# Designing an antibody Fv against a UPF0235 protein

The target was UPF0235 protein ENS88_08185 from a Limisphaerales bacterium.

Target sequence: MKCLIPTSNGVLLKLKVQPRASKNQIVGLHGDYLRLRINAPPCENAANEALIEYLSEVLQCPKSRLSIVHGHKSSIKTLSITNMDLDHISSILESQISSK

Starting Fv, numbered sequentially along each chain: VH: EVQLQESGPSLVKPSQTLSLTCSVTGDSRLAGDLSWIRKFPGNKLEYMGYINSKGNTDYHPSLKSRISITRDTSKNQHYLQLSSVTTEDTATYYCANPLLYYWGEGTLVTVSA VL: DIVLTQSPATLSVTPGDSVSLSCRASQSVNRYLHWYQQKSHESPRLLIKYATTLESGIPSRFSGSGSGTDFTLSINSVETEDFGMYFCQQSYSELFTFGGGTKLEIK

Predicted structure:
Amino acid sequence: MKCLIPTSNGVLLKLKVQPRASKNQIVGLHGDYLRLRINAPPCENAANEALIEYLSEVLQCPKSRLSIVHGHKSSIKTLSITNMDLDHISSILESQISSK
Amino acid sequence: EVQLQESGPSLVKPSQTLSLTCSVTGDSRLAGDLSWIRKFPGNKLEYMGYINSKGNTDYHPSLKSRISITRDTSKNQHYLQLSSVTTEDTATYYCANPLLYYWGEGTLVTVSA
Amino acid sequence: DIVLTQSPATLSVTPGDSVSLSCRASQSVNRYLHWYQQKSHESPRLLIKYATTLESGIPSRFSGSGSGTDFTLSINSVETEDFGMYFCQQSYSELFTFGGGTKLEIK
């Protein structure tokens, strides 16, 4: 997946986040970004917290594996995922897109 | 392809510091972060700790007062120090990548008077 | 700490037998459970990652199943090269833990 950049112990995930959605949803790929809709106000803390909560549920991992490393105040964000390989993350994210 | 090789003394006396080196070779974007694991007599494996590419460490709570994991990125080497050893620290010591997919050959360290 | 309990401790079999090795976690690790083989005088070798995914280069007679707390490694038609130690390991928590191992031996 173009949105995933491998690191030594995980990946960086490039995101385009749309807040104020009626539900949390992985929409699909758009260029090099994974598009997400997040059920939260567009406030930095609320949207970022909801995003981490949502993706930790999708990956079925503790939230501590996830951190925003770029774009805290932007709709374009980079998320670090640790202690999880690219193929595993890619498989989960692709299944979320195709389950529509 | 990453290759990992542990080295250091095979015999250490009680109360001394155990010191090991892990040398990393090959195509190694994965070499920046490293974990240490040991295997006791009787086949019990214990995860000891980890160092990341920024030099931050995370240690097993039972070892935290005695363990130091460091590295020299210019030499592609990682170092394990375990202070105040006892005979209960006798084990085979391994280095591995953070996901534990690639392990070194291991080195047996015996702690004996 | 998440405790992993492997059973049986020793499993004696004849080549050609099919076997199952058990790993039980003290709390849910979801799918973050991995299986390793260690033969005498060798380093651990990853067999199965994320409970069910066969690592590249591992024979298809190995398979993994389970999620949550109960996990199984299966070997369909054991070969002579399969004898050795088998360990499970969880990566759900930041503090990785290992099971006590199962020794697979001839007879």

Every structure and binding outcome here was computed, not measured.

Trial 1. VH L99->V + VH Y101->A changed CDR-H3, where L99 packed against target N83 and D85, and Y101 lay against D85 and hydrogen-bonded to it. When it came to this pair, predicted binding got far worse, so the starting design remained the baseline. No reliable binding pose emerged. The smaller side chains probably left D85 poorly covered, and alanine could not supply the hydrogen bond.

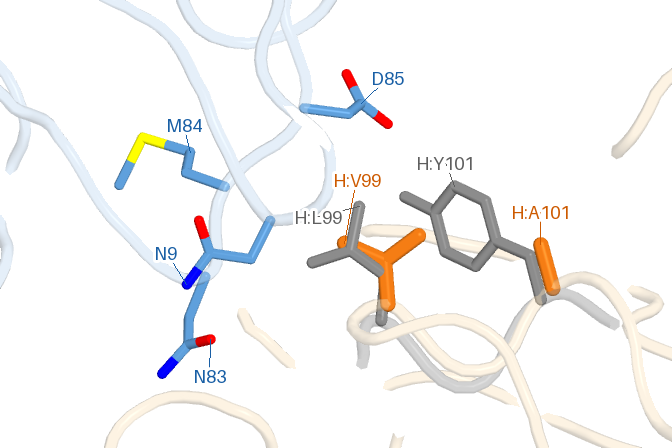
VH L99->V + VH Y101->A near target N9, N83, M84 and D85, with old side chains gray, new ones orange and target residues blue. Dashes in these pictures mark polar contacts in a single prediction; a bond that most other predictions lack is treated as absent in the text.

Trial 2. In VH P98->L + VL E94->N, the CDR-H3 proline had rested on target N9, while the CDR-L3 glutamate only grazed S64, R65 and N83. With these mutations, engagement was predicted to be severely impaired. The Fv had no dependable placement. Losing proline's rigidity or the negative charge near target R65 could have been responsible.

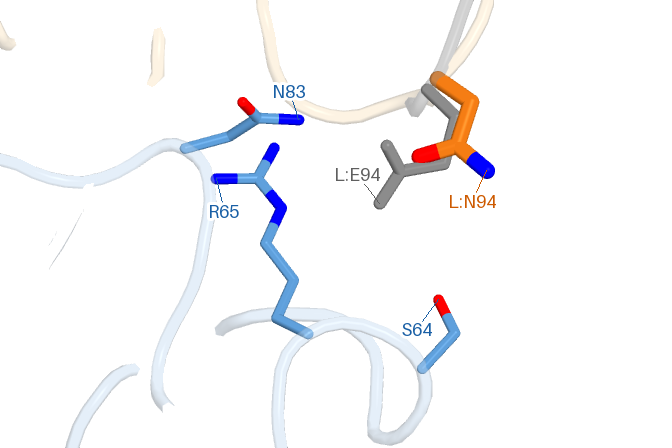
VL E94->N overlaid on the earlier pose, near target S64, R65 and N83.

Trial 3. VL Y50->I + VL S91->Q replaced a CDR-L2 tyrosine that packed against target D85 and H88 and hydrogen-bonded to the D85 backbone, plus a CDR-L3 serine with a backbone hydrogen bond to target R65. Together, they appeared to strongly disfavor modelled binding. The pose became uncertain. Isoleucine lacks the ring and hydroxyl, and glutamine may have crowded the serine's position.

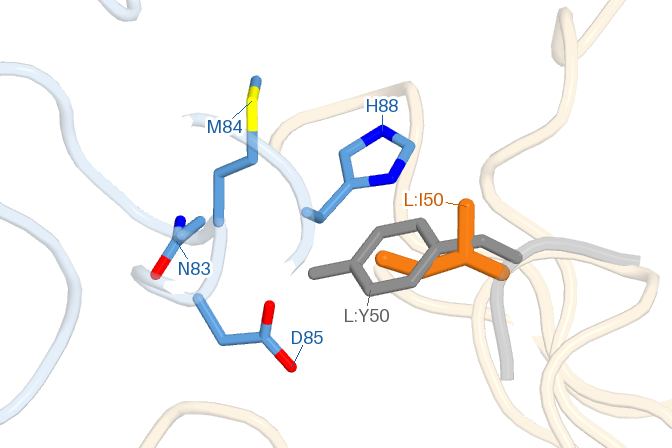
VL Y50->I overlaid on the earlier pose, near target N83, M84, D85 and H88.

Trial 4. VH L30->Y + VL Y32->F altered CDR-H1 and CDR-L1. L30 had no consistent contact, while Y32 hydrogen-bonded to the target's L59 backbone and packed against Q60, C61, M84 and H88. Predicted binding got better, and this became the baseline. VH Y30 reached target S8, and VL F32 stayed on Q60, C61 and M84. The old hydrogen bond was apparently dispensable with a ring still covering this partly nonpolar patch, though either mutation could have driven the gain.

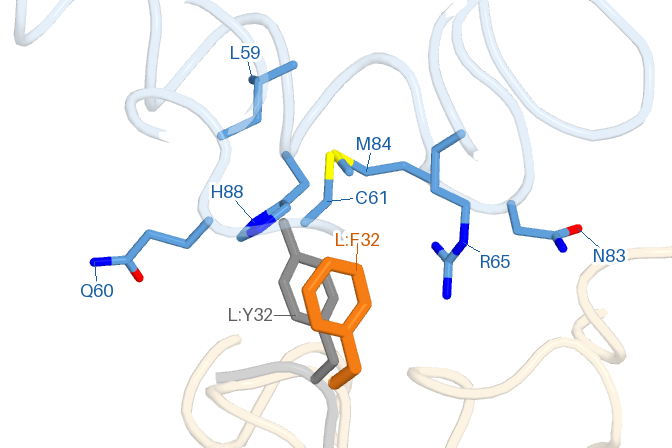
VL Y32->F near target L59, Q60, C61, R65, N83, M84 and H88.

Trial 5. VH D33->Q + VL Y92->M removed a CDR-H1 aspartate that hydrogen-bonded to target S8 and a CDR-L3 tyrosine that lay on P62 and made a backbone hydrogen bond to R65. Engagement was expected to suffer badly. No convincing pose was found. Glutamine may have been too long for the S8 bond, or flexible methionine a poor substitute for a ring against proline.

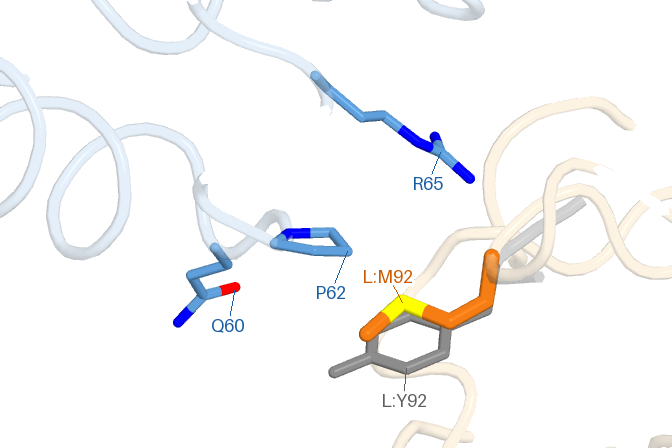
VL Y92->M near target Q60, P62 and R65.

Trial 6. VH N97->D + VL Y50->D introduced two aspartates. N97, in CDR-H3, just brushed target S8, while Y50 covered M84, D85 and H88 and bonded to the D85 backbone. The combination appeared highly unfavorable for predicted binding. The complex could not be modelled reliably. Swapping a ring for a negative charge beside target D85 plausibly cost packing and added repulsion, although VH D97 may have contributed.

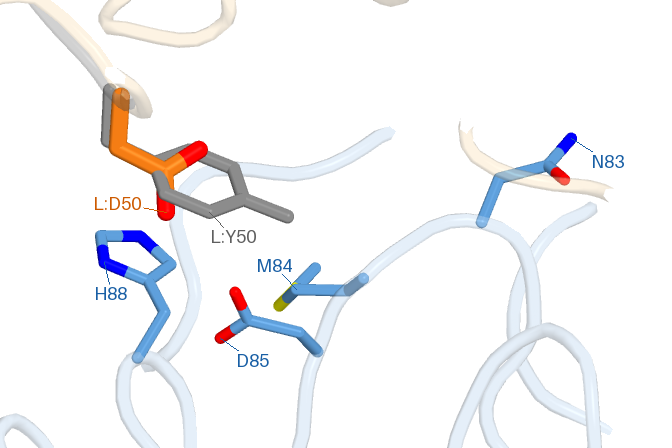
VL Y50->D overlaid on the earlier pose, near target N83, M84, D85 and H88.

Trial 7. VL E94->D shortened a CDR-L3 side chain that only skimmed target S64 and N83. When it came to this mutation, predicted binding improved, and it joined the baseline. D94 formed a salt bridge with target R65 and a hydrogen bond to N83. The charge was unchanged, so the shorter side chain probably held its carboxylate in a better place.

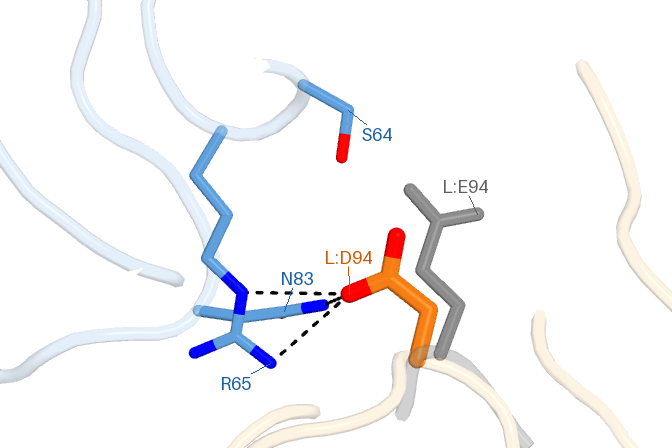
VL E94->D near target S64, R65 and N83.

Trial 8. VL K49->W replaced a framework lysine that formed salt bridges with target D85 and D87. Once the Fv took on tryptophan, its predicted engagement was greatly impaired. There was no trustworthy pose. A bulky, neutral ring cannot balance those acidic side chains, which suggested that this framework residue was an important part of the binding site.

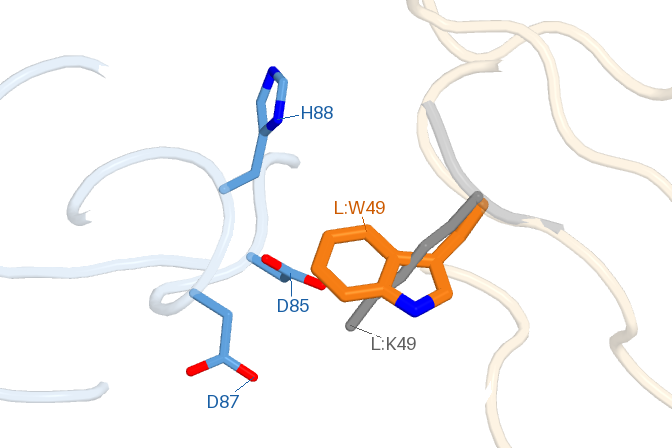
VL K49->W overlaid on the earlier pose, near target D85, D87 and H88.

Trial 9. VL F32->P removed the CDR-L1 ring lying against target Q60, C61 and M84. Taken on its own, it appeared to heavily disfavor modelled binding. P32 made no lasting contact, and the damage spread: VL N30 lost its bond to the target's Q60 backbone, VL Y92 came off P62, and VH L99 came off D85. Proline probably both emptied the patch and distorted the loop.

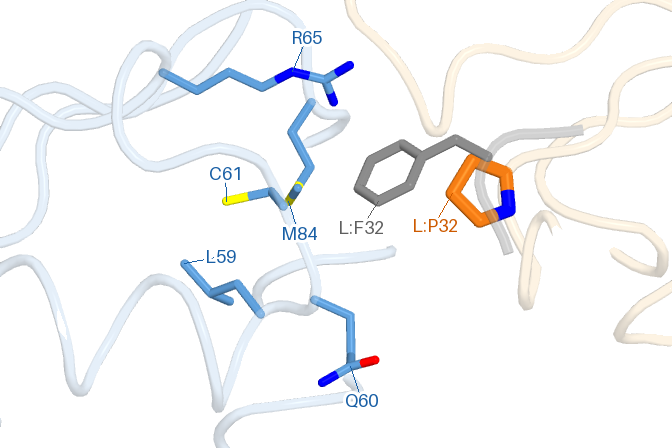
VL F32->P near target L59, Q60, C61, R65 and M84.

Trial 10. VH L99->V + VL Y50->T changed residues that shared target D85. L99 also touched N9 and N83, while Y50 touched M84 and H88 and bonded to the D85 backbone. Computed binding got much worse. The Fv found no clear position. Both replacements are shorter and branch near the backbone, so they may have fallen short of the target.

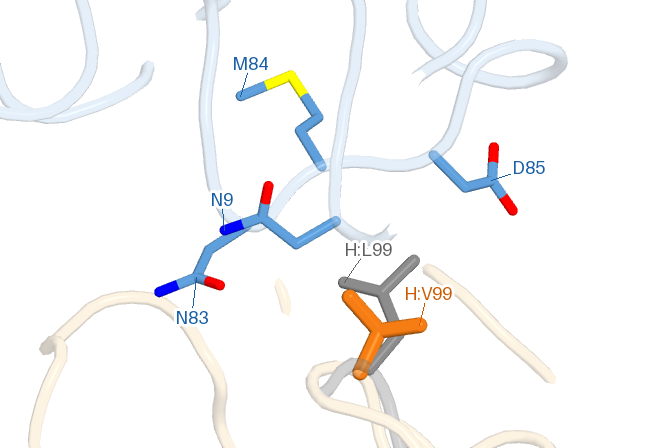
VH L99->V overlaid on the earlier pose, near target N9, N83, M84 and D85.

Trial 11. VL E55->M + VL Y92->F changed a CDR-L2 glutamate with no regular contact and the tyrosine that packed on target C61 and P62 and bonded through its backbone to R65. Engagement was predicted to be enhanced, and both mutations entered the baseline. F92 kept P62 and the R65 bond, so its hydroxyl seemed unnecessary, while M55 remained out of steady contact. These contacts did not explain the gain, though removing a negative charge may have suited the acidic target patch facing CDR-L2.

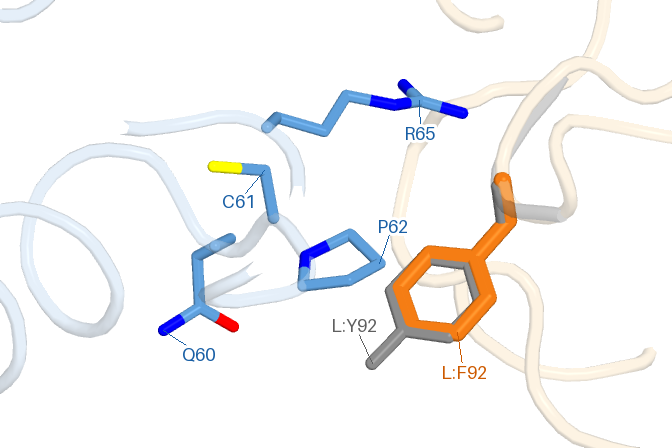
VL Y92->F near target Q60, C61, P62 and R65.

Trial 12. VH P98->S + VL F96->Y replaced the proline on target N9 and a CDR-L3 phenylalanine packed against N83. Together, they appeared roughly neutral for predicted binding, and the baseline stood. VH S98 only grazed target S8 and N9, VL Y96 hardly met N83, and VH Y30 slipped off S8. Those packing contacts seemed to have some slack, and proline was evidently not essential.

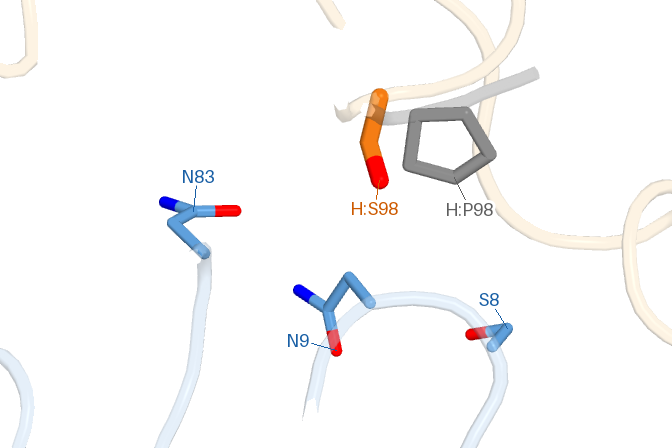
VH P98->S near target S8, N9 and N83.

Trial 13. VH L99->V shortened the leucine spanning target N9, N83 and D85, with nothing else changed. Predicted binding got far worse. No credible pose remained. Valine is also hydrophobic, so reach and shape were the likely problem. This mutation might have been enough to account for trials 1 and 10, leaving the effects of its partners unresolved.

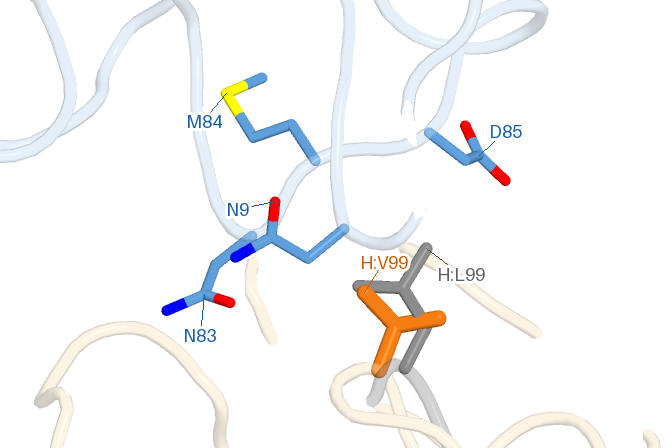
VH L99->V near target N9, N83, M84 and D85.

Trial 14. VL N30->Y + VL Y50->G replaced a CDR-L1 asparagine that touched target Q60 and hydrogen-bonded to its backbone, along with the tyrosine on D85 and H88. With this pair, engagement was expected to drop sharply. The binding mode was unresolved. Glycine probably left a gap over target D85, and tyrosine may have been too large to reproduce the Q60 bond.

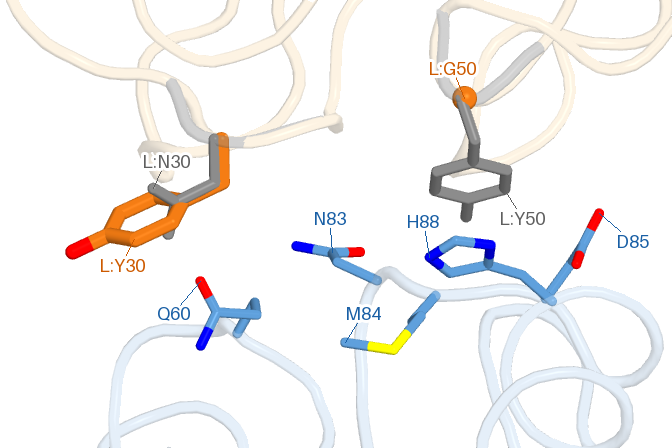
VL N30->Y + VL Y50->G overlaid on the earlier pose, near target Q60, N83, M84, D85 and H88.

Trial 15. VH Y50->L + VL D94->R changed a CDR-H2 tyrosine, by then without a stable contact, and the aspartate bonded to target R65 and N83. The pair appeared to disfavor modelled binding. Neither new residue held on to the target, and packing was lost between VH D33 and target S8, VH L99 and N9, and VL N30 and Q60. Placing a positive charge opposite R65 was the likelier cause, though it was not isolated.

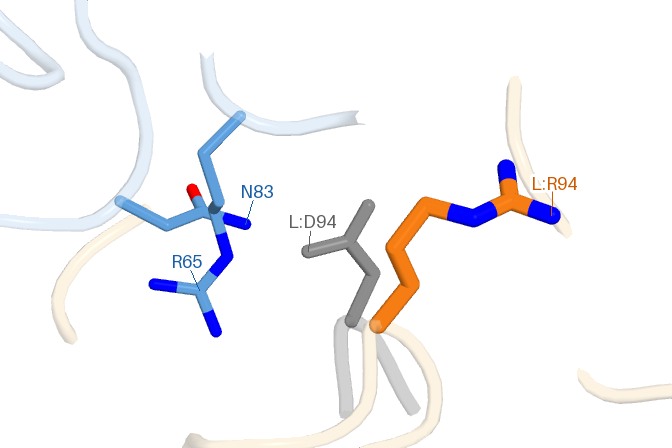
VL D94->R near target R65 and N83.

Trial 16. VH G32->E + VL S91->D replaced a CDR-H1 glycine that made no sustained contact and the serine whose backbone bonded to target R65. Predicted binding got worse. VL D91 kept that bond and VH E32 gained no steady partner, while VH Y30 left target S8 and VL D94 lost its N83 hydrogen bond. The added bulk and charge may have nudged both loops out of place.

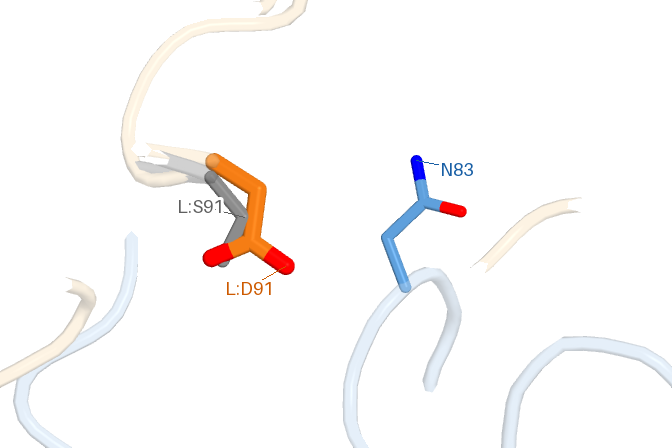
VL S91->D near target N83.

The best design came from trial 11 and carried VH L30->Y + VL Y32->F + VL E55->M + VL Y92->F + VL E94->D. It was predicted to bind far better than the starting Fv, with a confidently modelled interface.

Final Fv: VH: EVQLQESGPSLVKPSQTLSLTCSVTGDSRYAGDLSWIRKFPGNKLEYMGYINSKGNTDYHPSLKSRISITRDTSKNQHYLQLSSVTTEDTATYYCANPLLYYWGEGTLVTVSA VL: DIVLTQSPATLSVTPGDSVSLSCRASQSVNRFLHWYQQKSHESPRLLIKYATTLMSGIPSRFSGSGSGTDFTLSINSVETEDFGMYFCQQSFSDLFTFGGGTKLEIK

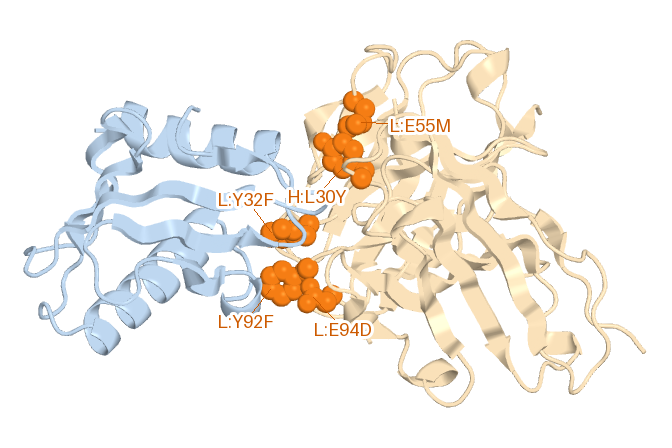
The final complex, with the target pale blue, the Fv pale orange and side chains that differ from the start as orange spheres.

For this target, the predictions favored a binder that surrounded target D85. That meant a positive charge at VL K49 for D85 and D87, and leucine's reach at VH L99. The tyrosines at VL Y50 and VH Y101 added packing and hydrogen bonds, though neither was tested alone.

Along the target's Q60 to R65 stretch, the predictions favored aromatic rings at VL 32 and 92, where phenylalanine sufficed, and a short acidic side chain at VL 94 for R65 and N83. The best design also kept polar VL N30 against target Q60, small VL S91 bonding through its backbone to R65, and VH D33 and Y30 against S8.

The clearest things to avoid were shortening VH L99, trading the charge of VL K49 for bulk, and putting proline at VL 32. Paired mutations also argued against a small or acidic residue at VL 50 and a positive charge facing target R65.